# Fitting a minibinder to an archaeal PRC-barrel protein

A loop tyrosine marks this site on an archaeal PRC-barrel domain-containing protein, alongside nonpolar strand residues and charged loops. The binder is a helical protein of 78 residues.

Target: MLYSILKKCGLTTPIGEKIGKITDLLVDTRGTPWTVKKITLKTRRILGKGFAYPIDQVEKVNKTQKNVRVTGYVEPEPPPTLSKVEMMFLGDLTKKNVVTEDGEKIGKIYNFDVSTVTKPWTVEKVLIKTGIKKRRLRISVDRVKTIEKNVMIKPE

Starting binder: SDEEVEELHRELEEAFRRAKENGDPEALLRAIRELRDRAEREGHTGWFYLLLERVVERHAPDDEALRRALEEFARETQ

Computed backbone of the complex, before any changes:
């Protein structure tokens, strides 16, 4: 499932009422595939408050209705802090340049391929827009070597 | 408990319904504050704000006085 589609999913109450919208995924990038640890959400209009749920509190995605439900009325967490190392929001990786080990720019990250079939959800592929011929690439996350200002990839 | 969150939801709905019927934004603001305080005591702070946004959306801010009361409440939570 595309990350961009997951961000359009609503969070619902146990009785199916929409109460917010998924804003991002927090992932652990230290292994392969990358594991989703939390979802973030935001109230839609007046209050604009952010919340998070650990992925194990999230029930199966309804792909047709673009909904995700949390288990019961489990209290959400505050939005995660960035002080924890090596856990990254996918939104922060979007638009980063992808480079080879010798520094050649391949393109920019525009999306991700996320498996929601089992928990924890996993990020399996990075989707890249190249600067040449408007070509698009799907690269396994196991090719990602470093994530800094740029995302460096290694050969297959 | 789930029953506590469901009761908060019902009372939020009722508070908005009464305020809209009676044109009484100050009563709405008092009710929302009381329900916020109860939700905090019960450990449902997150659900209170999620439900408040849902209830606002359902009853629509087509009433200027109710909208102003909600904006005052929102400033208090900043």
């Amino acid at each position: 499932m595309l990350y961009s589609i997951l961000k359009k999913c609503g969070l619902t109450t146990p009785i199916g009422e929409k109460i917010g919208k998924i804003t991002d995924l927090l992932v652990d990038t230290r292994g392969t595939p990358w594991t989703v640890k939390k979802i973030t959400l935001k109230t839609r209009r007046i209050l604009g408050k952010g919340f998070a749920y650990p992925i194990d509190q999230v029930e199966k995605v309804n792909k047709t209705q673009k909904n995700v439900r949390v288990t019961g009325y489990v209290e959400p967490e505050p939005p995660p802090t960035l002080s924890k190392v090596e856990m990254m929001f996918l939104g922060d990786l979007t638009k980063k340049n992808v480079v080879t080990e010798d520094g050649e720019k391949i393109g920019k990250i525009y999306n991700f391929d996320v498996s929601t079939v089992t928990k924890p959800w996993t990020v399996e592929k990075v989707l890249i827009k190249t600067g040449i011929k408007k070509r698009r690439l799907r690269i396994s996350v196991d090719r990602v070597k470093t994530i800094e200002k740029n995302v460096m990839i290694k050969p297959e | 408990s789930d029953e506590e969150v469901e009761e908060l939801h019902r009372e939020l709905e009722e508070a908005f319904r009464r305020a809209k019927e009676n044109g009484d934004p100050e009563a709405l603001l008092r009710a929302i504050r009381e329900l916020r305080d109860r939700a905090e005591r019960e450990g449902h702070t997150g659900w209170f704000y999620l439900l408040l946004e849902r209830v606002v959306e359902r009853h629509a801010p087509d009433d200027e006085a109710l909208r102003r009361a909600l904006e005052e409440f929102a400033r208090e939570t900043q």

Every structure and binding effect here is computed, not measured. Each step mutates the running best and is compared with it. Mutated residues are the binder's, and their contact partners are the target's.

## 1. Positions 6 and 53

Problem: Glu6 rests on Tyr73, and Glu53 hydrogen-bonds to the backbone of Arg45, Ile46 and Leu47. Is E6Y with E53Q bad news for binding?

Solution: Yes, predicted binding weakens. Tyr6 finds no steady partner, and Gln53 trades those bonds for one to Arg44's backbone. Either loss could matter.

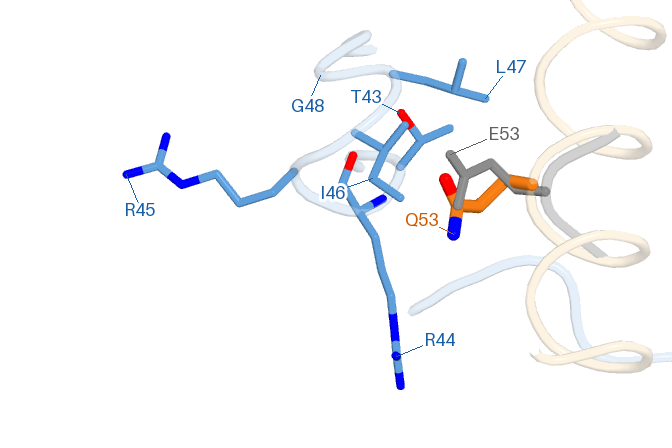
E53Q beside target Thr43 to Gly48, with the old side chain gray, the new one orange and the target blue. In every panel, a dashed line is a polar contact in that particular model; only those that persist from model to model count as bonds in the text.

## 2. Positions 45, 49 and 53

Problem: Thr45's backbone bonds to Glu75, Tyr49 lies against Leu47 and Lys49, and Glu53 holds the Arg45 loop. Is T45N, Y49W, E53I affinity-enhancing, affinity-reducing or neutral?

Solution: Neutral, as modelled. Asn45 grazes Glu75, Trp49 keeps Leu47, and Ile53 touches only Thr43. Binder Trp47 gains contacts with Tyr53, Glu75 and Pro76, perhaps compensating.

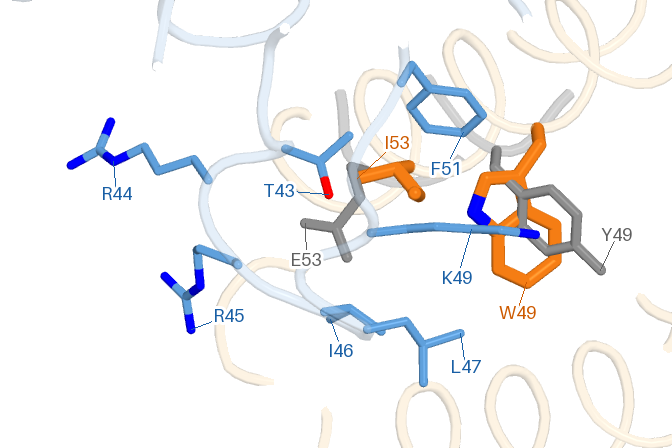
E53I and Y49W near target Thr43, Leu47 and Lys49.

## 3. Positions 6, 49 and 50

Problem: Glu6 meets Tyr73, Tyr49 meets Leu47 and Lys49, and Leu50 covers Ile19 and Phe51. What would you expect from E6M, Y49R and L50Q?

Solution: Expect much weaker binding, with no reliable placement predicted. A positive charge near target Lys49 and an amide on a nonpolar patch are both plausible causes.

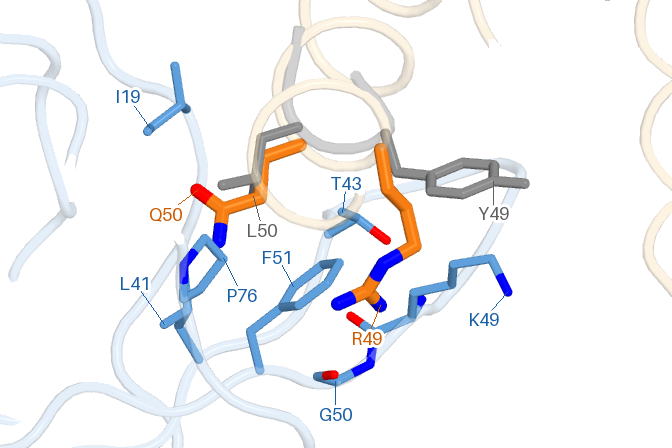
L50Q and Y49R, laid onto the earlier pose, near target Ile19, Lys49 and Phe51.

## 4. Positions 47, 57, 70 and 77

Problem: Trp47 contacts Thr13, Ile19 and Tyr73, bonding to the backbone of Tyr73 and Val74. Glu57 pairs with Arg44, Leu70 touches Ile46, and Thr77's backbone bonds to Lys49. How would W47K, E57Y, L70W and T77D shift binding?

Solution: Predicted binding falls sharply, and the docking becomes uncertain. Lysine cannot reproduce tryptophan's broad ring, making W47K the leading suspect, though it is not isolated.

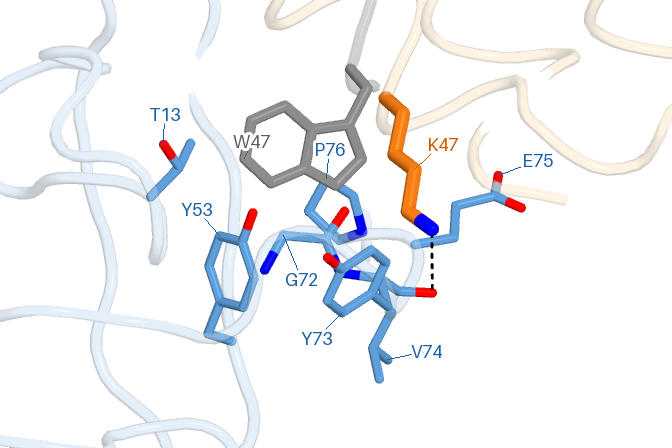
W47K near target Thr13, Tyr73 and Val74.

## 5. Positions 49 and 70

Problem: Tyr49 leans on Leu47 and Lys49, and Leu70 on Ile46. Would Y49D with L70M hurt binding?

Solution: No, predicted binding improves, and this becomes the running best. Asp49 keeps Leu47 and forms a salt bridge with Lys49, while Met70 retains Ile46. Charge pairing may help, as may binder Trp47's new contacts with Tyr53 and Pro76.

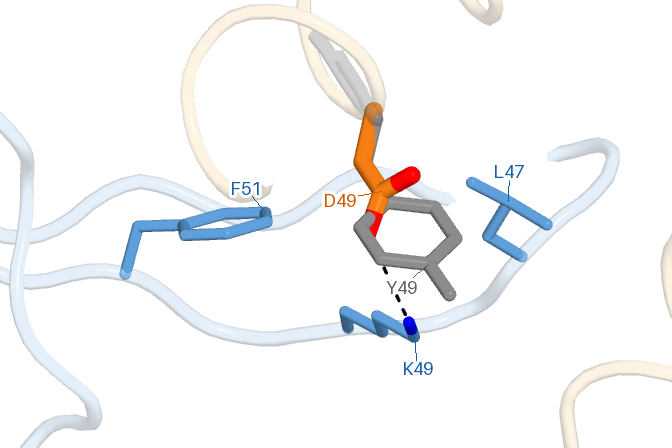
Y49D beside target Leu47, Lys49 and Phe51.

## 6. Positions 6, 52 and 54

Problem: Glu6 touches Tyr73, Leu52 grazes Leu47, and Arg54 pairs with Glu17 and bonds to Lys18's backbone. How would you classify E6L, L52V, R54A?

Solution: Affinity-enhancing in the prediction, so all three carry forward. Leu6 spans Ile15 and Tyr73, Ala54 fits against Glu17 and Ile19, and Val52 has no steady contact. Binder His9 now bonds to Glu17. Added nonpolar packing and this bond may outweigh the lost salt bridge.

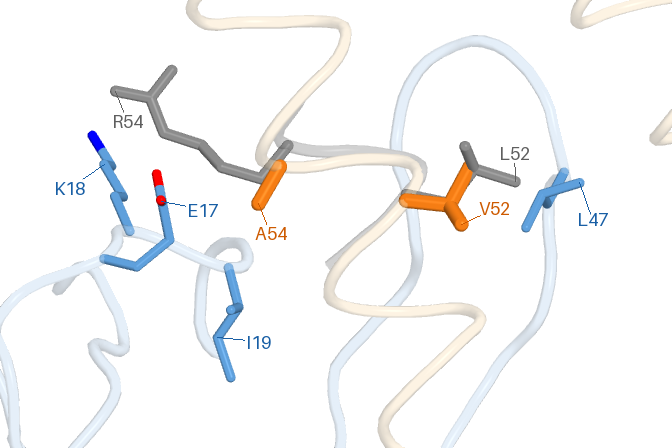
R54A and L52V near target Glu17, Lys18, Ile19 and Leu47.

## 7. Positions 9, 67 and 71

Problem: His9 bonds to Glu17, Arg67 sits near the similarly charged Arg45, and Glu71 brushes Ile46. What should H9L, R67K and E71M do?

Solution: Expect weaker binding. Leu9 only grazes Ile15, and Lys67 and Met71 have no steady partners. Leucine's side chain cannot hydrogen-bond to Glu17, which may explain the decline.

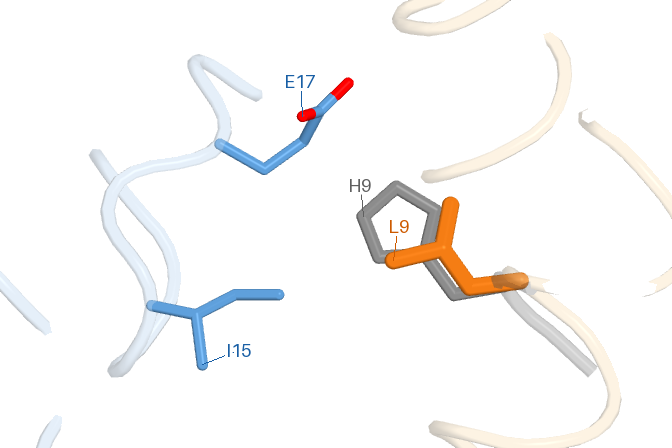
H9L near target Ile15 and Glu17.

## 8. Positions 12 and 77

Problem: Leu12 has no steady target contact, and Thr77 skims Leu47 and Lys49. How does binding respond to L12A with T77I?

Solution: It is predicted to weaken greatly. Ile77 packs against Leu47, Ala12 stays off the target, and binder Leu6 loses Ile15. These contacts hardly explain so large a drop; Leu12 may support the binder's fold.

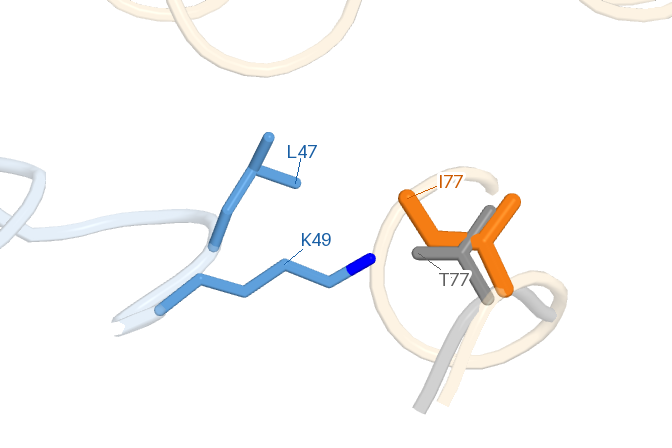
T77I beside target Leu47 and Lys49.

## 9. Positions 6, 46, 51 and 58

Problem: Leu6 spans Ile15 and Tyr73, Gly46's backbone bonds to Glu75, Leu51 grazes Thr13 and Ile19, and Arg58 pairs with Glu17. Are L6F, G46R, L51F and R58A bad news?

Solution: Yes, very bad for predicted binding. Arg46 stretches along Glu75 to Pro78 and Phe51 meets Ile19, but Phe6 loses Tyr73 and Ala58 loses Glu17. The added contacts apparently cannot replace those lost.

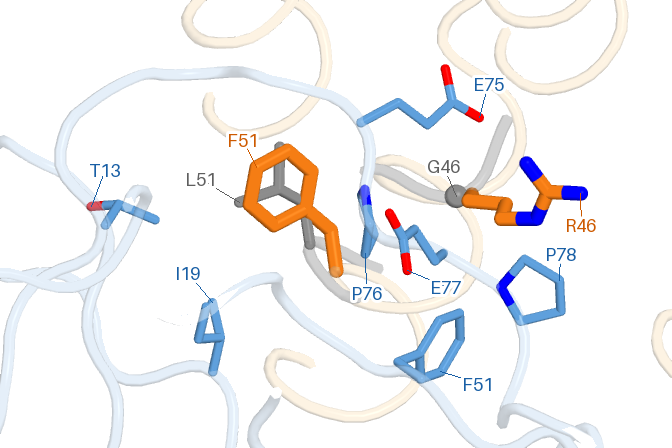
G46R and L51F near target Ile19 and Glu75 to Pro78.

## 10. Positions 6, 36, 51 and 53

Problem: Leu6 covers Ile15 and Tyr73, Arg36 lies near Lys49, Leu51 grazes Thr13 and Ile19, and Glu53 holds the Arg45 loop. Which class fits L6Q, R36I, L51T, E53D?

Solution: Strongly affinity-reducing, by prediction. Gln6 keeps only Tyr73, Ile36 and Thr51 lack steady partners, and the shorter Asp53 bonds to the backbone of Arg44 and Arg45. Several losses may add up.

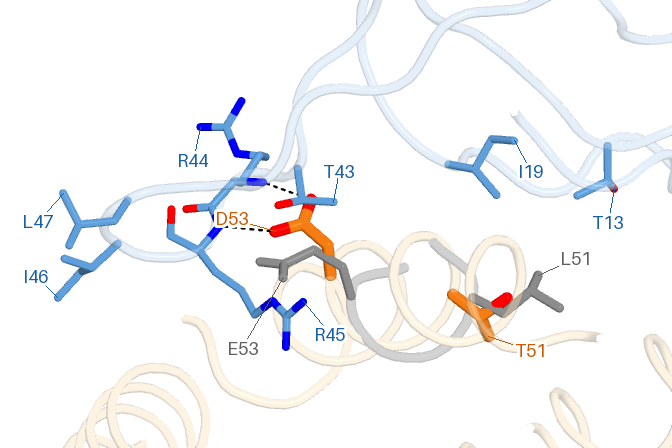
E53D and L51T near target Ile19 and Thr43 to Leu47.

## 11. Positions 6, 56 and 61

Problem: Leu6 contacts Ile15 and Tyr73, Val56 contacts Ile46, and Pro61 brushes Arg45. What would you expect of L6R, V56F and P61G?

Solution: Expect roughly unchanged binding, so the running best stands. Arg6 keeps only Tyr73, Phe56 keeps Ile46, and Gly61 has no steady contact. Binder Leu50 regains Ile19, lost in step 5, possibly balancing the loss of Ile15.

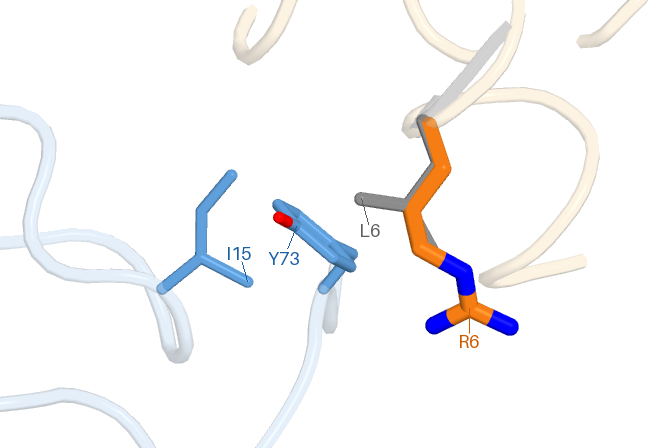
L6R beside target Ile15 and Tyr73.

## 12. Positions 2, 9, 46 and 71

Problem: Asp2 bonds to Tyr73's backbone, His9 to Glu17, and Gly46 to Glu75, while Glu71 brushes Ile46. Which way do D2N, H9R, G46S and E71K move binding?

Solution: It would likely weaken in the model. Asn2 keeps its bond, Arg9 forms a salt bridge with Glu17, and Ser46 adds a bond to Glu75. Lys71 drifts free, and other binder contacts with Ile15, Glu17 and Pro76 disappear, perhaps offsetting the gains.

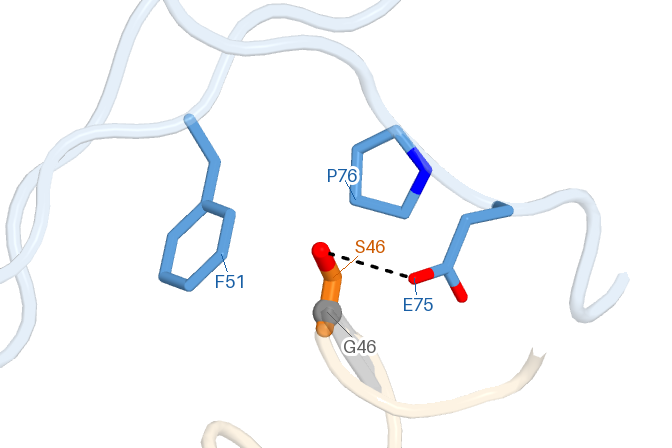
G46S near target Phe51, Glu75 and Pro76.

## 13. Positions 49, 56 and 57

Problem: Asp49 pairs with Lys49, Val56 touches Ile46, and Glu57 now pairs with Arg45. Do D49L, V56I and E57D harm binding?

Solution: No, predicted binding holds level. Leu49 packs against Leu47, Lys49 and Phe51, Ile56 only grazes Ile46, and Asp57 pairs with both Arg44 and Arg45. The Lys49 salt bridge seems replaceable.

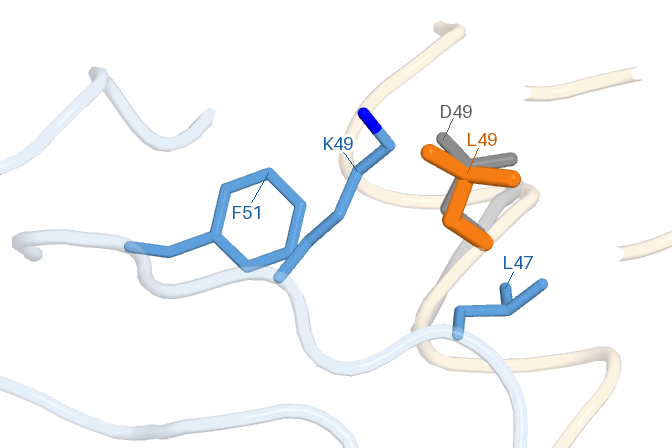
D49L beside target Leu47, Lys49 and Phe51.

## 14. Positions 36 and 72

Problem: Arg36 sits near the positive Lys49, and Glu72 has no steady partner. Is R36H with E72Q enhancing, reducing or neutral?

Solution: Predicted to be neutral. Neither new residue engages the target, and the repulsion removed was probably minor.

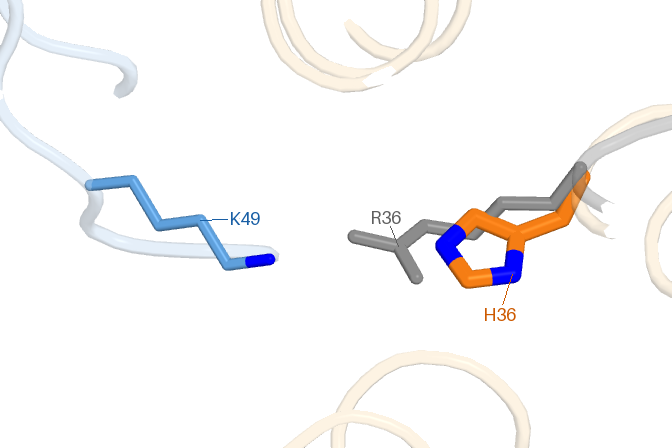
R36H near target Lys49.

## 15. Positions 6, 43 and 67

Problem: Leu6 spans Ile15 and Tyr73, Gly43 skims Glu75, and Arg67 neighbours Arg45. What follows from L6A, G43N and R67F?

Solution: Expect weaker binding. Phe67 packs against Arg45 and Ile46, and Asn43 still skims Glu75, but Ala6 loses both partners. Alanine is probably too short to reach them.

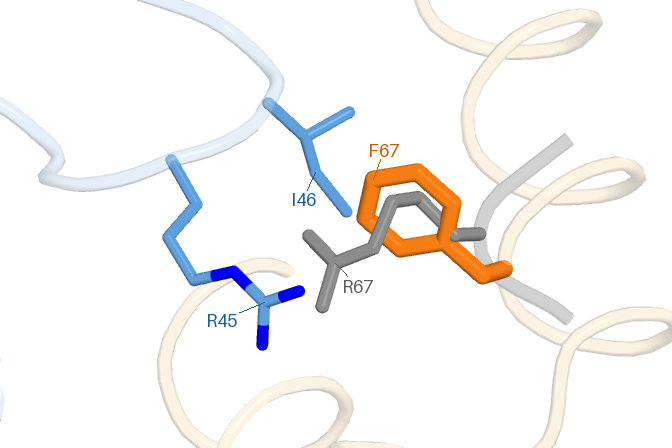
R67F beside target Arg45 and Ile46.

## 16. Positions 6, 50, 53 and 54

Problem: Leu6 meets Ile15 and Tyr73, Leu50 meets Phe51, Glu53 holds the Arg45 loop, and Ala54 touches Glu17 and Ile19. How would L6F, L50Y, E53K and A54V shift binding?

Solution: Predicted binding drops steeply, leaving no trustworthy arrangement. Larger side chains may crowd the interface, and Lys53 brings positive charge to an arginine-bearing loop.

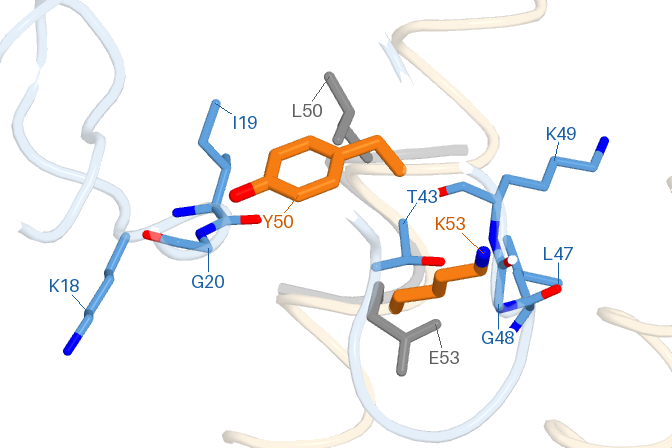
L50Y and E53K, laid onto the earlier pose, near target Ile19, Thr43 and Leu47.

## 17. Positions 22, 56, 59 and 77

Problem: Asn22 and His59 lack steady partners, Val56 touches Ile46, and Thr77 skims Leu47 and Lys49. Are N22D, V56F, H59L and T77I bad news?

Solution: No, predicted binding improves, and all four are kept. Phe56 keeps Ile46, Ile77 grazes Leu47, and Asp22 and Leu59 stay off the target. Elsewhere, binder Trp47 gains a bond to Glu75 and Glu53 one to Thr43, while Asp49's salt bridge goes. The cause is unclear, but tolerance of T77I here points toward L12A in step 8.

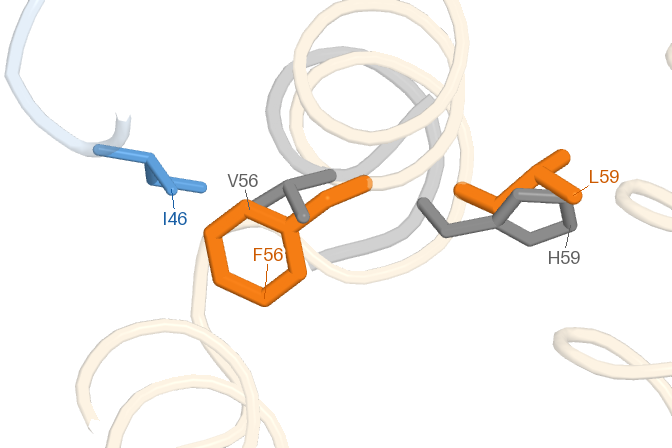
V56F and H59L, with target Ile46.

## What this target wants

The best design combines steps 5, 6 and 17 and is predicted to bind far better than the start.

Final binder: SDEEVLELHRELEEAFRRAKEDGDPEALLRAIRELRDRAEREGHTGWFDLLVEAVFERLAPDDEALRRAMEEFAREIQ

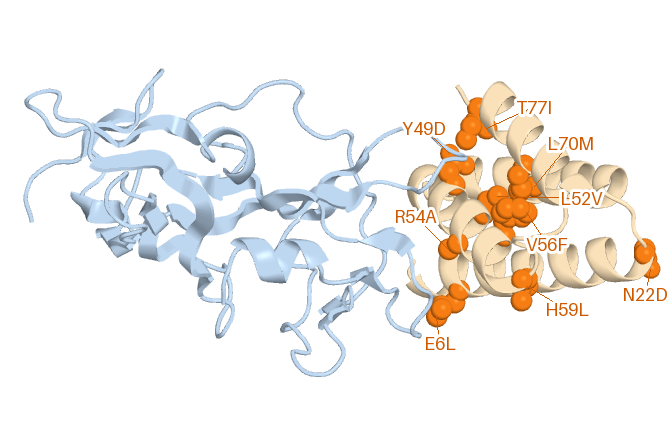
The final complex, with the target pale blue, the binder pale orange and the changed side chains as orange spheres.

The predictions favor a nonpolar centre: binder Trp47 among target Thr13, Ile19, Tyr53, Val70, Tyr73 and Pro76, and binder Leu50 over Ile19 and Phe51. Around it, they favor leucine at binder position 6 spanning Ile15 and Tyr73, a small residue at 54, and nonpolar residues at 56 and 70 against Ile46.

At the polar rim, they favor binder His9 and Arg58 facing target Glu17, Asp2 bonding to Tyr73's backbone, and Gly46 beside Glu75. Binder Glu53 suits the Thr43 to Arg45 loop, although one isoleucine variant holds level.

The predictions argue against polar replacements at binder positions 47 and 50, positive charge at 49 or 53, and shrinking Leu6 or Leu12 to alanine. Every step combines mutations, so these individual preferences remain inferences.